# Side-chain replacements in a minibinder against a tautomerase domain protein

The target is a tautomerase cis-CaaD-like domain-containing protein from Gammaproteobacteria.

Target sequence: MPTYTVTVANLSLSPQQKSQIAEAITAAHNAQTGAPRFFAQVLFSAANQGDHFVGGRANTAPQVYVHGLVREGRSIEIKQGLMSQMLEEIAHIVEITAEDVWIYLQDIPATQMIEFGRFLPAPGEEAEWEKGISPEKRASLPK

Starting binder: HDHPLTPEEIRELRARAWVVTIALSFRMNRPQRRRARALRRRFNAFIERNAVTVRERERLFEEFARRAERIAQ

Backbone model:
């Protein structure tokens, strides 16, 4: 149910690193929020060479940026724990200093999110909501 | 009265331990960060396996935070 976009600048991620980061984010979301692991979406993108600026100046050092769209209603403690766990794990996987991993979480009301053609449930109601996904769509998802 | 923490309160306590270790990590070298990570893992495993109560929560967290601070000195 959350969607995380991982954008890199001035570095390339291997397929193994992408798989490890996607698993780390999914596991962190589950561990911190209690929400089921299924449907946690992770997307990867990269800034082209010369397209990364900080303070109005071109940046050539490695950067990882994580933008997380999460359902509104989690406590600040949970959200900060989620960011802290992702920070440690991503910095380790990419082999860069934690200072070069930026993480922003954005709360979105569930009524402003649609997945599987349906508005999302409140936090904590995921298992019941999942039962409404069509058998055909459910069968098409990774296990 | 003294009650076991709910699953959500346990998750919040674990989250606080994550935040402390990250906040201190800028003051640590690599061996210190390994020790702090191990400490956090033991703390989080303990609160998952035991029926930690409301009265115990702050005492356990304060002890964890003191030990993490000592690692970072």

All structures and changes in binding described here are computed predictions, not measurements.

Does Ile22Pro + Arg40Leu improve recognition of the target? In the binder's first helix, Ile22 rests against target Ser84, Leu87 and Glu88; from its second, Arg40 forms a salt bridge with that glutamate.

Result: No, predicted recognition is far worse, and the starting design remains the incumbent. The variant has no reliable placement on the target. Proline probably disrupts the helix, and leucine cannot form the salt bridge, but their effects are not separated.

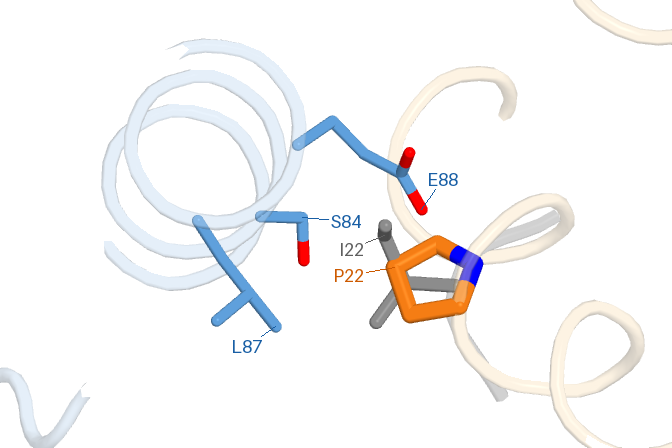
Ile22Pro beside target Ser84, Leu87 and Glu88, with the old side chain gray, the new one orange and target residues blue. These views use one predicted model apiece and draw its polar contacts as dashes; some don't hold up in repeat predictions, and the text doesn't count them.

Is my colleague right that His3Arg + Ala15Gly + Val20Leu is predicted to bind more poorly than the incumbent? Binder Ala15 touches target Ile78, while His3, in a loop, and Val20, in the first helix, make no steady contact.

Result: No, it is predicted to bind more strongly and becomes the incumbent. Gly15 only grazes target Gln32, Glu77 and Gly81, and the other new residues stay unengaged. Binder Arg11 gains target Ile78, perhaps using space the alanine vacates. Binder Arg14 loses its hydrogen bond to the backbone of target Ala31, and binder Arg37 leaves target Glu88. No single replacement can take the credit.

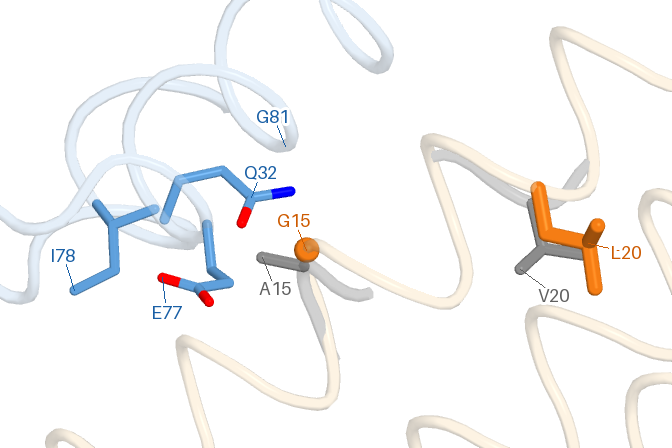
Ala15Gly + Val20Leu, with target Gln32, Glu77, Ile78 and Gly81.

What is the binding outcome of Trp18Arg? This first-helix tryptophan lies against target Ser84, Gln85 and Glu88.

Result: A large predicted reduction, with no dependable bound arrangement. A flexible, charged chain probably cannot stand in for the broad ring covering this target helix.

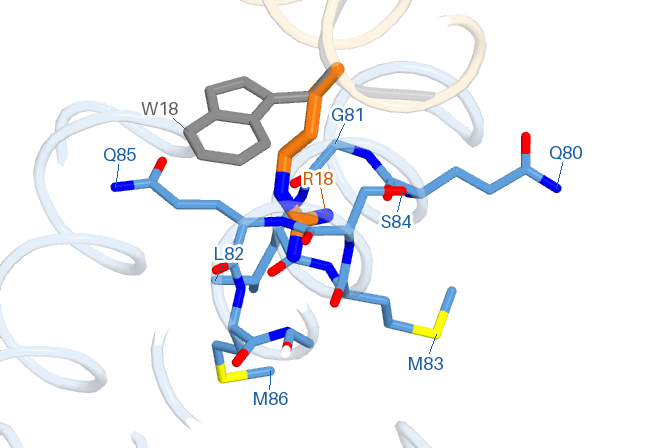
Trp18Arg laid onto the earlier design's pose, beside target residues Gln80 through Leu87.

Can you explain what Arg16Glu + Phe26Ile does to binding? In the binder's first helix, Arg16 touches target Glu77 and Phe26 touches target Glu99.

Result: It greatly impairs predicted binding, and the variant cannot be placed with confidence. Putting a negative charge beside target Glu77 plausibly causes repulsion, though Phe26Ile may also contribute.

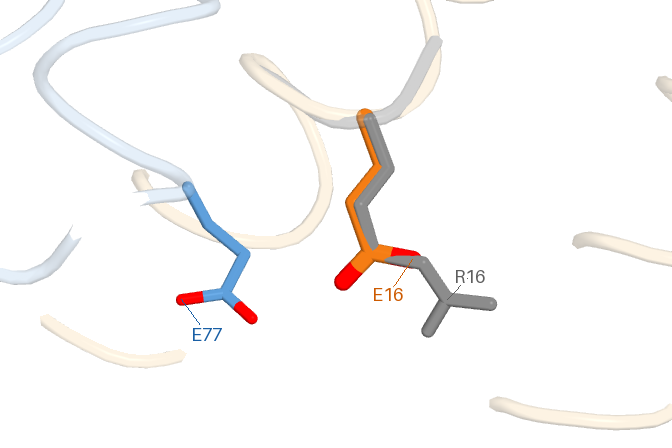
Arg16Glu beside target Glu77.

Does Ile22Val + Arg49Gly leave computed affinity intact? Binder Ile22 now contacts target Ser84 and Glu88, while Arg49, in the binder's second helix, has no steady partner on the target.

Result: No, predicted affinity actually increases, and both replacements are carried forward. Val22 keeps only target Ser84, and binder Arg37 regains target Glu88. The smaller branched side chain may fit more comfortably, but its effect is not isolated.

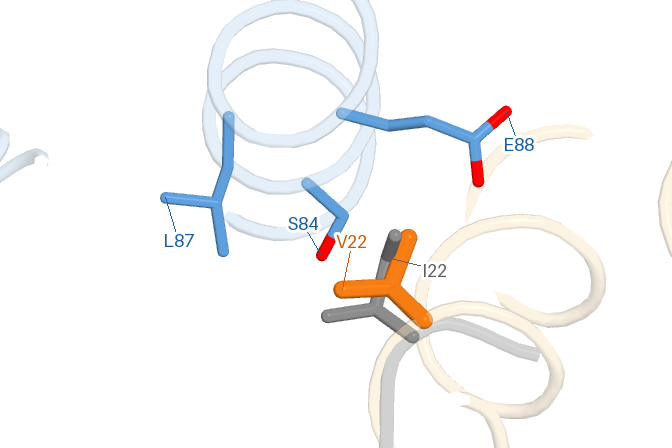
Ile22Val beside target Ser84, Leu87 and Glu88.

What does Arg55Gly do to binding? This arginine sits in the binder's third helix, without steady target contact.

Result: Nothing notable; predicted binding holds steady and the incumbent stays. Binder Trp18 gains a hydrogen bond to target Gln85, while binder Arg40 loses its salt bridge to target Glu88. These shifts may be minor or may offset each other.

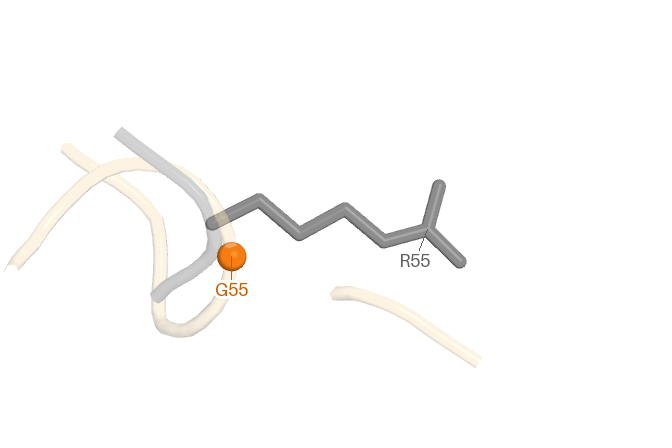
Arg55Gly, with no target residue near enough to draw.

Does Arg37Asp confer improved recognition? This second-helix arginine leans on target Glu88.

Result: No; predicted recognition is about the same, and the replacement is not kept. Asp37 makes no steady contact and the binder's Arg40 salt bridge disappears, while binder Glu8 meets target Ile78 and binder Trp18 hydrogen-bonds to target Gln85. Neither arginine contact seems indispensable.

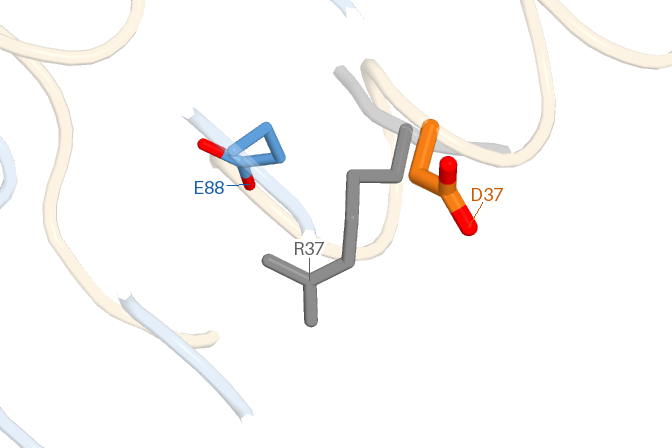
Arg37Asp beside target Glu88.

Is it true, as my colleague thinks, that Arg14Leu + Phe26Lys is expected to bind more poorly than the incumbent? From the binder's first helix, Arg14 touches target Ala31 and Gln32, and Phe26 touches target Ala98 and Glu99.

Result: Yes, predicted binding is far weaker, and no convincing complex emerges. Leucine may suit the polar surroundings of target Gln32 poorly, but the lysine could share the blame.

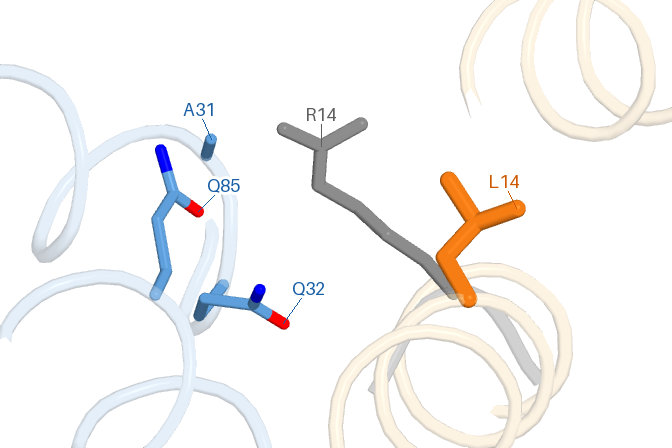
Arg14Leu laid onto the earlier design's pose, beside target Ala31, Gln32 and Gln85.

What is the binding outcome of Asn44Ile? This asparagine, in the binder's second helix, has no lasting contact with the target.

Result: A predicted improvement, making this variant the incumbent. Ile44 has no steady contact either, though binder Val22 gains target Glu88 and binder Arg11 loses target Gln32. These contacts do not clearly explain the gain; an effect on the binder's own fold is possible.

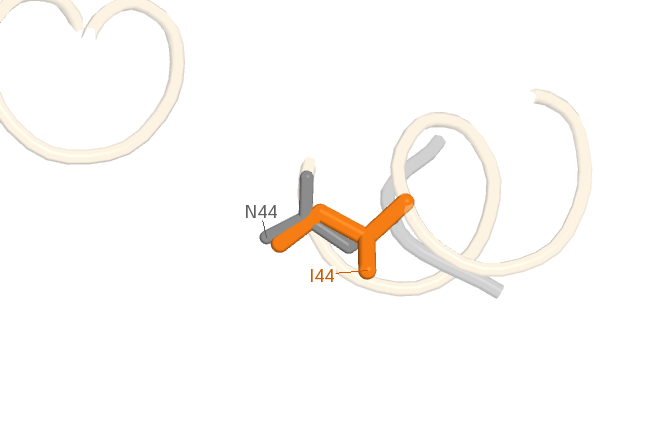
Asn44Ile, with no target residue close enough to show.

Can you explain the effect of Arg14Asn + Val22Ser? Binder Arg14 rests on target Ala31 and Gln32, and binder Val22 on target Ser84 and Glu88.

Result: It impairs predicted binding. Asn14 hydrogen-bonds to target Gln32, while Ser22 merely brushes target Ser84 and Leu87. The new bond apparently fails to repay the packing lost across the two positions.

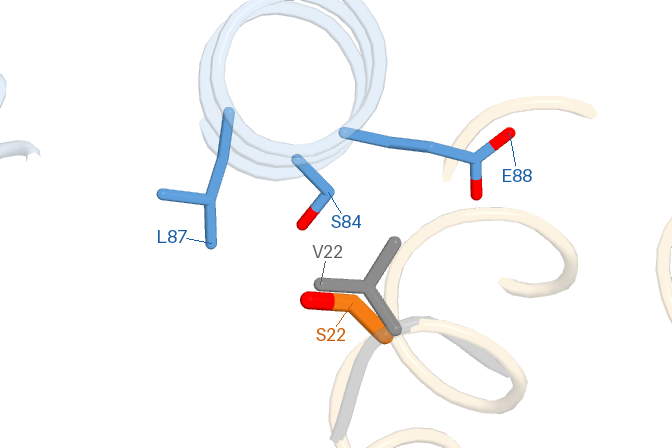
Val22Ser beside target Ser84, Leu87 and Glu88.

Does Trp18Asn + Arg40Asn leave modelled affinity intact? Binder Trp18 covers target Ser84, Gln85 and Glu88, and binder Arg40 pairs with that glutamate's charge.

Result: No, predicted affinity drops sharply. Asn18 touches target Gly81 and hydrogen-bonds to its backbone and to target Gln32, while Asn40 is unengaged. Binder Arg37 takes over the salt bridge, binder Arg14 trades target Ala31 for a hydrogen bond to Gln85, and binder Val22 loses target Glu88. The new polar contacts seem a poor substitute for the ring, though both replacements may contribute.

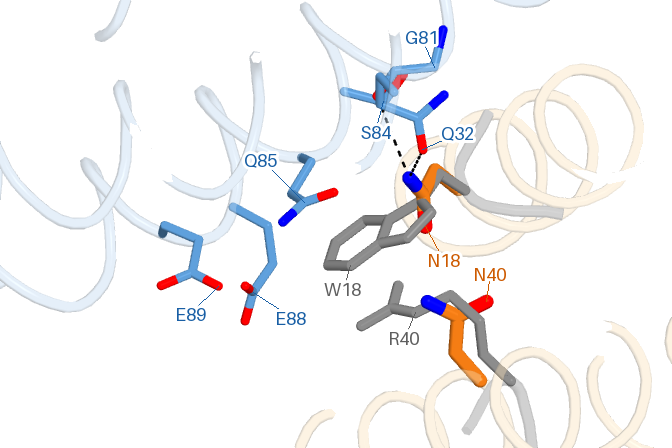
Trp18Asn + Arg40Asn, with target Gln32, Gly81, Ser84, Gln85, Glu88 and Glu89.

What does Arg11Thr do to binding? This first-helix arginine hydrogen-bonds to the backbone of target Thr33 and lies along target Thr33, Gly34 and Ile78.

Result: It weakens predicted binding. Thr11 touches target Gln32 and Ile78 without the backbone bond, and binder Arg14 loses target Ala31. Threonine is probably too short to span the same surface.

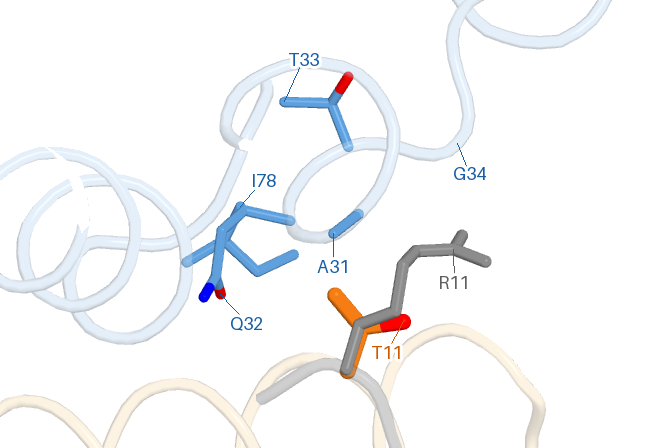
Arg11Thr beside target Ala31, Gln32, Thr33, Gly34 and Ile78.

Does Arg11Lys improve recognition? It keeps the positive charge where the binder's arginine meets target Thr33, Gly34 and Ile78.

Result: No, predicted recognition worsens. Lys11 retains the backbone bond to target Thr33 and the contact with Ile78, which binder Glu8 also gains, but no longer nestles against target Thr33 and Gly34. Arginine's flat guanidinium group appears to supply packing that charge and reach alone do not.

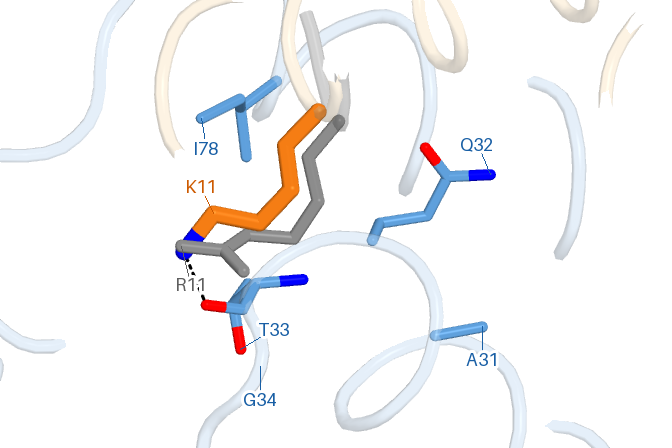
Arg11Lys beside target Ala31, Gln32, Thr33, Gly34 and Ile78.

Would you agree with my colleague that Glu8Ala + Glu12Asp + Arg37Tyr has poorer predicted binding than the incumbent? In the binder's first helix, Glu8 skims target Ile78, and Glu12 hydrogen-bonds to target Ser75 while touching Ser75, Ile78 and the like-charged Glu77. Binder Arg37 contacts target Glu88.

Result: Yes, modelled binding is far poorer. Ala8 and Tyr37 keep their predecessors' contacts. Asp12 holds the hydrogen bond and stays against target Glu77, but stops packing with Ser75 and Ile78. Binder Arg11 loses target Gly34, and binder Arg14 bonds to the backbone of target Ala31. The shorter acid may keep the repulsion while sacrificing fit, though it is not tested alone.

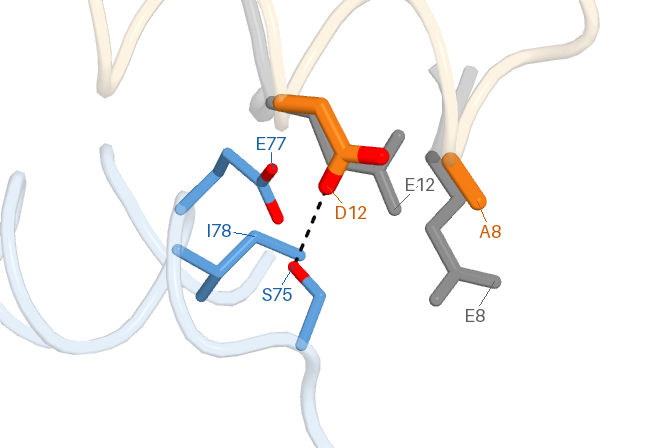
Glu12Asp + Glu8Ala beside target Ser75, Glu77 and Ile78.

What is the binding outcome of Arg11Glu + Glu12Ile + Arg37Gln? Binder Arg11 and Glu12 hydrogen-bond to target Thr33 and Ser75 respectively and share target Ile78, while binder Arg37 touches target Glu88.

Result: A large predicted reduction, leaving the binder's placement uncertain. Changing two neighboring hydrogen-bonding side chains, one by charge reversal, probably unseats this end of the helix.

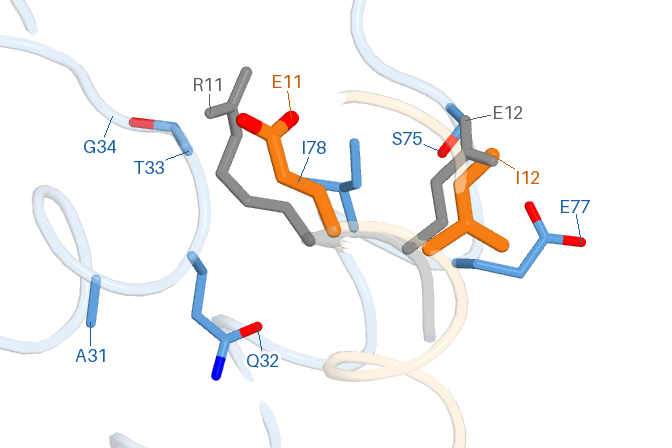
Arg11Glu + Glu12Ile near target Thr33, Gly34, Ser75, Glu77 and Ile78.

Can you explain how Trp18Tyr + Val22Tyr affects binding? Both original binder residues touch target Ser84 and Glu88, and the tryptophan also reaches target Gln85.

Result: It impairs modelled binding. Tyr18 keeps target Ser84 and Gln85, Tyr22 shifts to target Leu87, and neither holds Glu88. Binder Phe26 loses target Ala98 and Glu99, while binder Arg11 gains target Gln32. The smaller ring at 18 may cover too little, and the bulk at 22 may push the helix away.

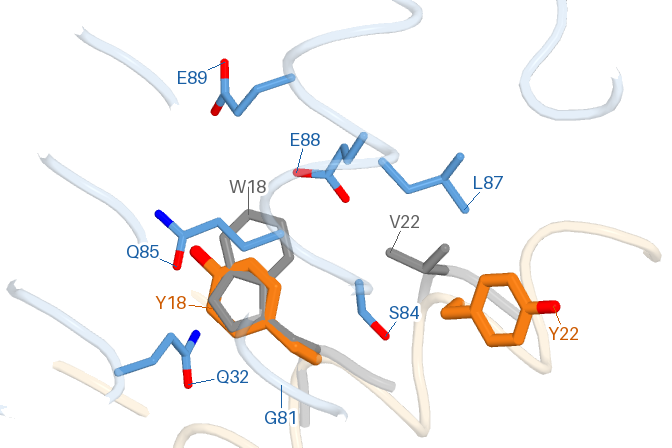
Trp18Tyr + Val22Tyr near target Ser84, Gln85, Leu87 and Glu88.

Is predicted affinity intact with Arg11Val + Glu12Ile + Arg40Asn? The original binder residues form, respectively, hydrogen bonds to target Thr33 and Ser75 and the salt bridge to target Glu88.

Result: No, computed affinity falls steeply. Val11 touches only target Gln32, Ile12 only target Glu77, and Asn40 nothing steadily. Binder Arg16 and Val19 lose target Glu77 and Gln80. New contacts from binder Arg14 and Trp18 apparently cannot offset the missing polar links and packing.

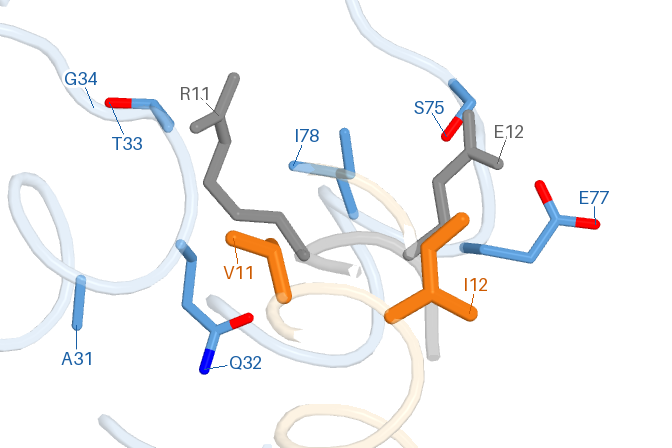
Arg11Val + Glu12Ile near target Gln32, Thr33, Ser75, Glu77 and Ile78.

What does Phe26Arg do to binding? The binder's phenylalanine lies against target loop residues Ala98 and Glu99.

Result: Nothing notable; predicted binding holds steady and the incumbent is retained. Arg26 has no steady contact, so this loop seems peripheral. That suggests, without proving, that Arg16Glu and Arg14Leu drive the losses in the earlier variants that also change Phe26.

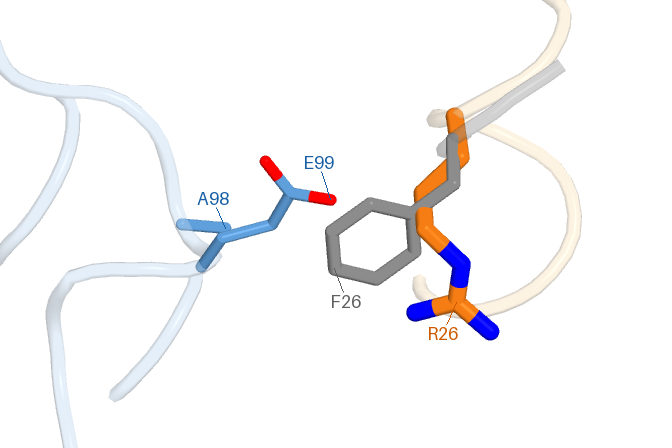
Phe26Arg beside target Ala98 and Glu99.

Does Val22Glu confer improved recognition? The binder's valine sits against target Ser84 and Glu88.

Result: No, predicted recognition worsens. Glu22 touches the same residues but brings its negative charge close to target Glu88, and binder Phe26 loses target Ala98. Repulsion is a likely cause, perhaps along with the extra length.

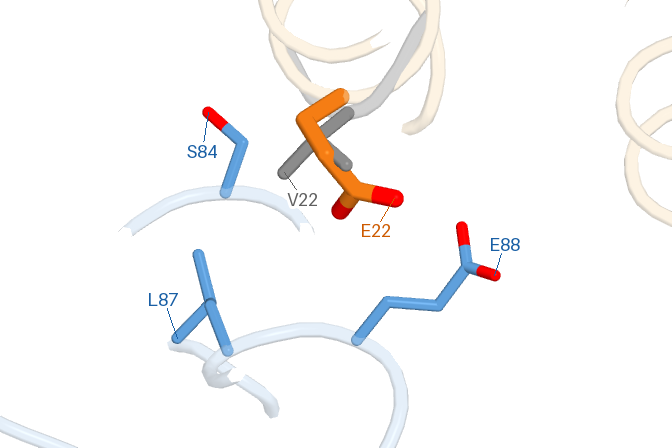
Val22Glu beside target Ser84, Leu87 and Glu88.

Which design is best overall? It carries His3Arg + Ala15Gly + Val20Leu + Ile22Val + Asn44Ile + Arg49Gly and is predicted to bind far better than the starting design.

Final binder: HDRPLTPEEIRELRGRAWVLTVALSFRMNRPQRRRARALRRRFIAFIEGNAVTVRERERLFEEFARRAERIAQ

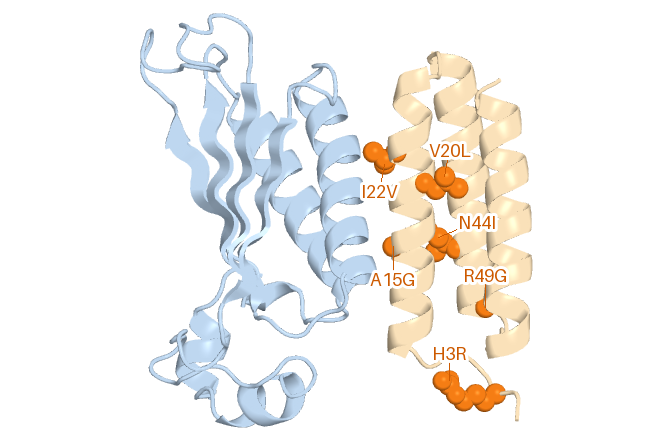
The whole final complex, with the target pale blue, the binder pale orange and side chains that differ from the start as orange spheres.

What does this target want from a binder? The predictions favor an interface carried by the binder's first helix. Single replacements give the clearest support to Arg11 against target Thr33, Gly34 and Ile78, the broad Trp18 ring over target Ser84, Gln85 and Glu88, and a compact nonpolar residue such as valine at 22. Combined replacements suggest keeping binder Glu12 for target Ser75 and Ile78, binder Arg14 for target Ala31 and Gln32, and binder Arg16 for target Glu77. The binder's Phe26 and Arg37 contacts and its Arg40 salt bridge look less essential, while Ile44 helps without steady target contact.

The predictions disfavor shortening binder residues 11 or 12, swapping Arg11 even for lysine, and trading packing for small polar side chains. They also argue against proline or a bulky ring at binder position 22, and against acids at 16 or 22, where the target already presents glutamates.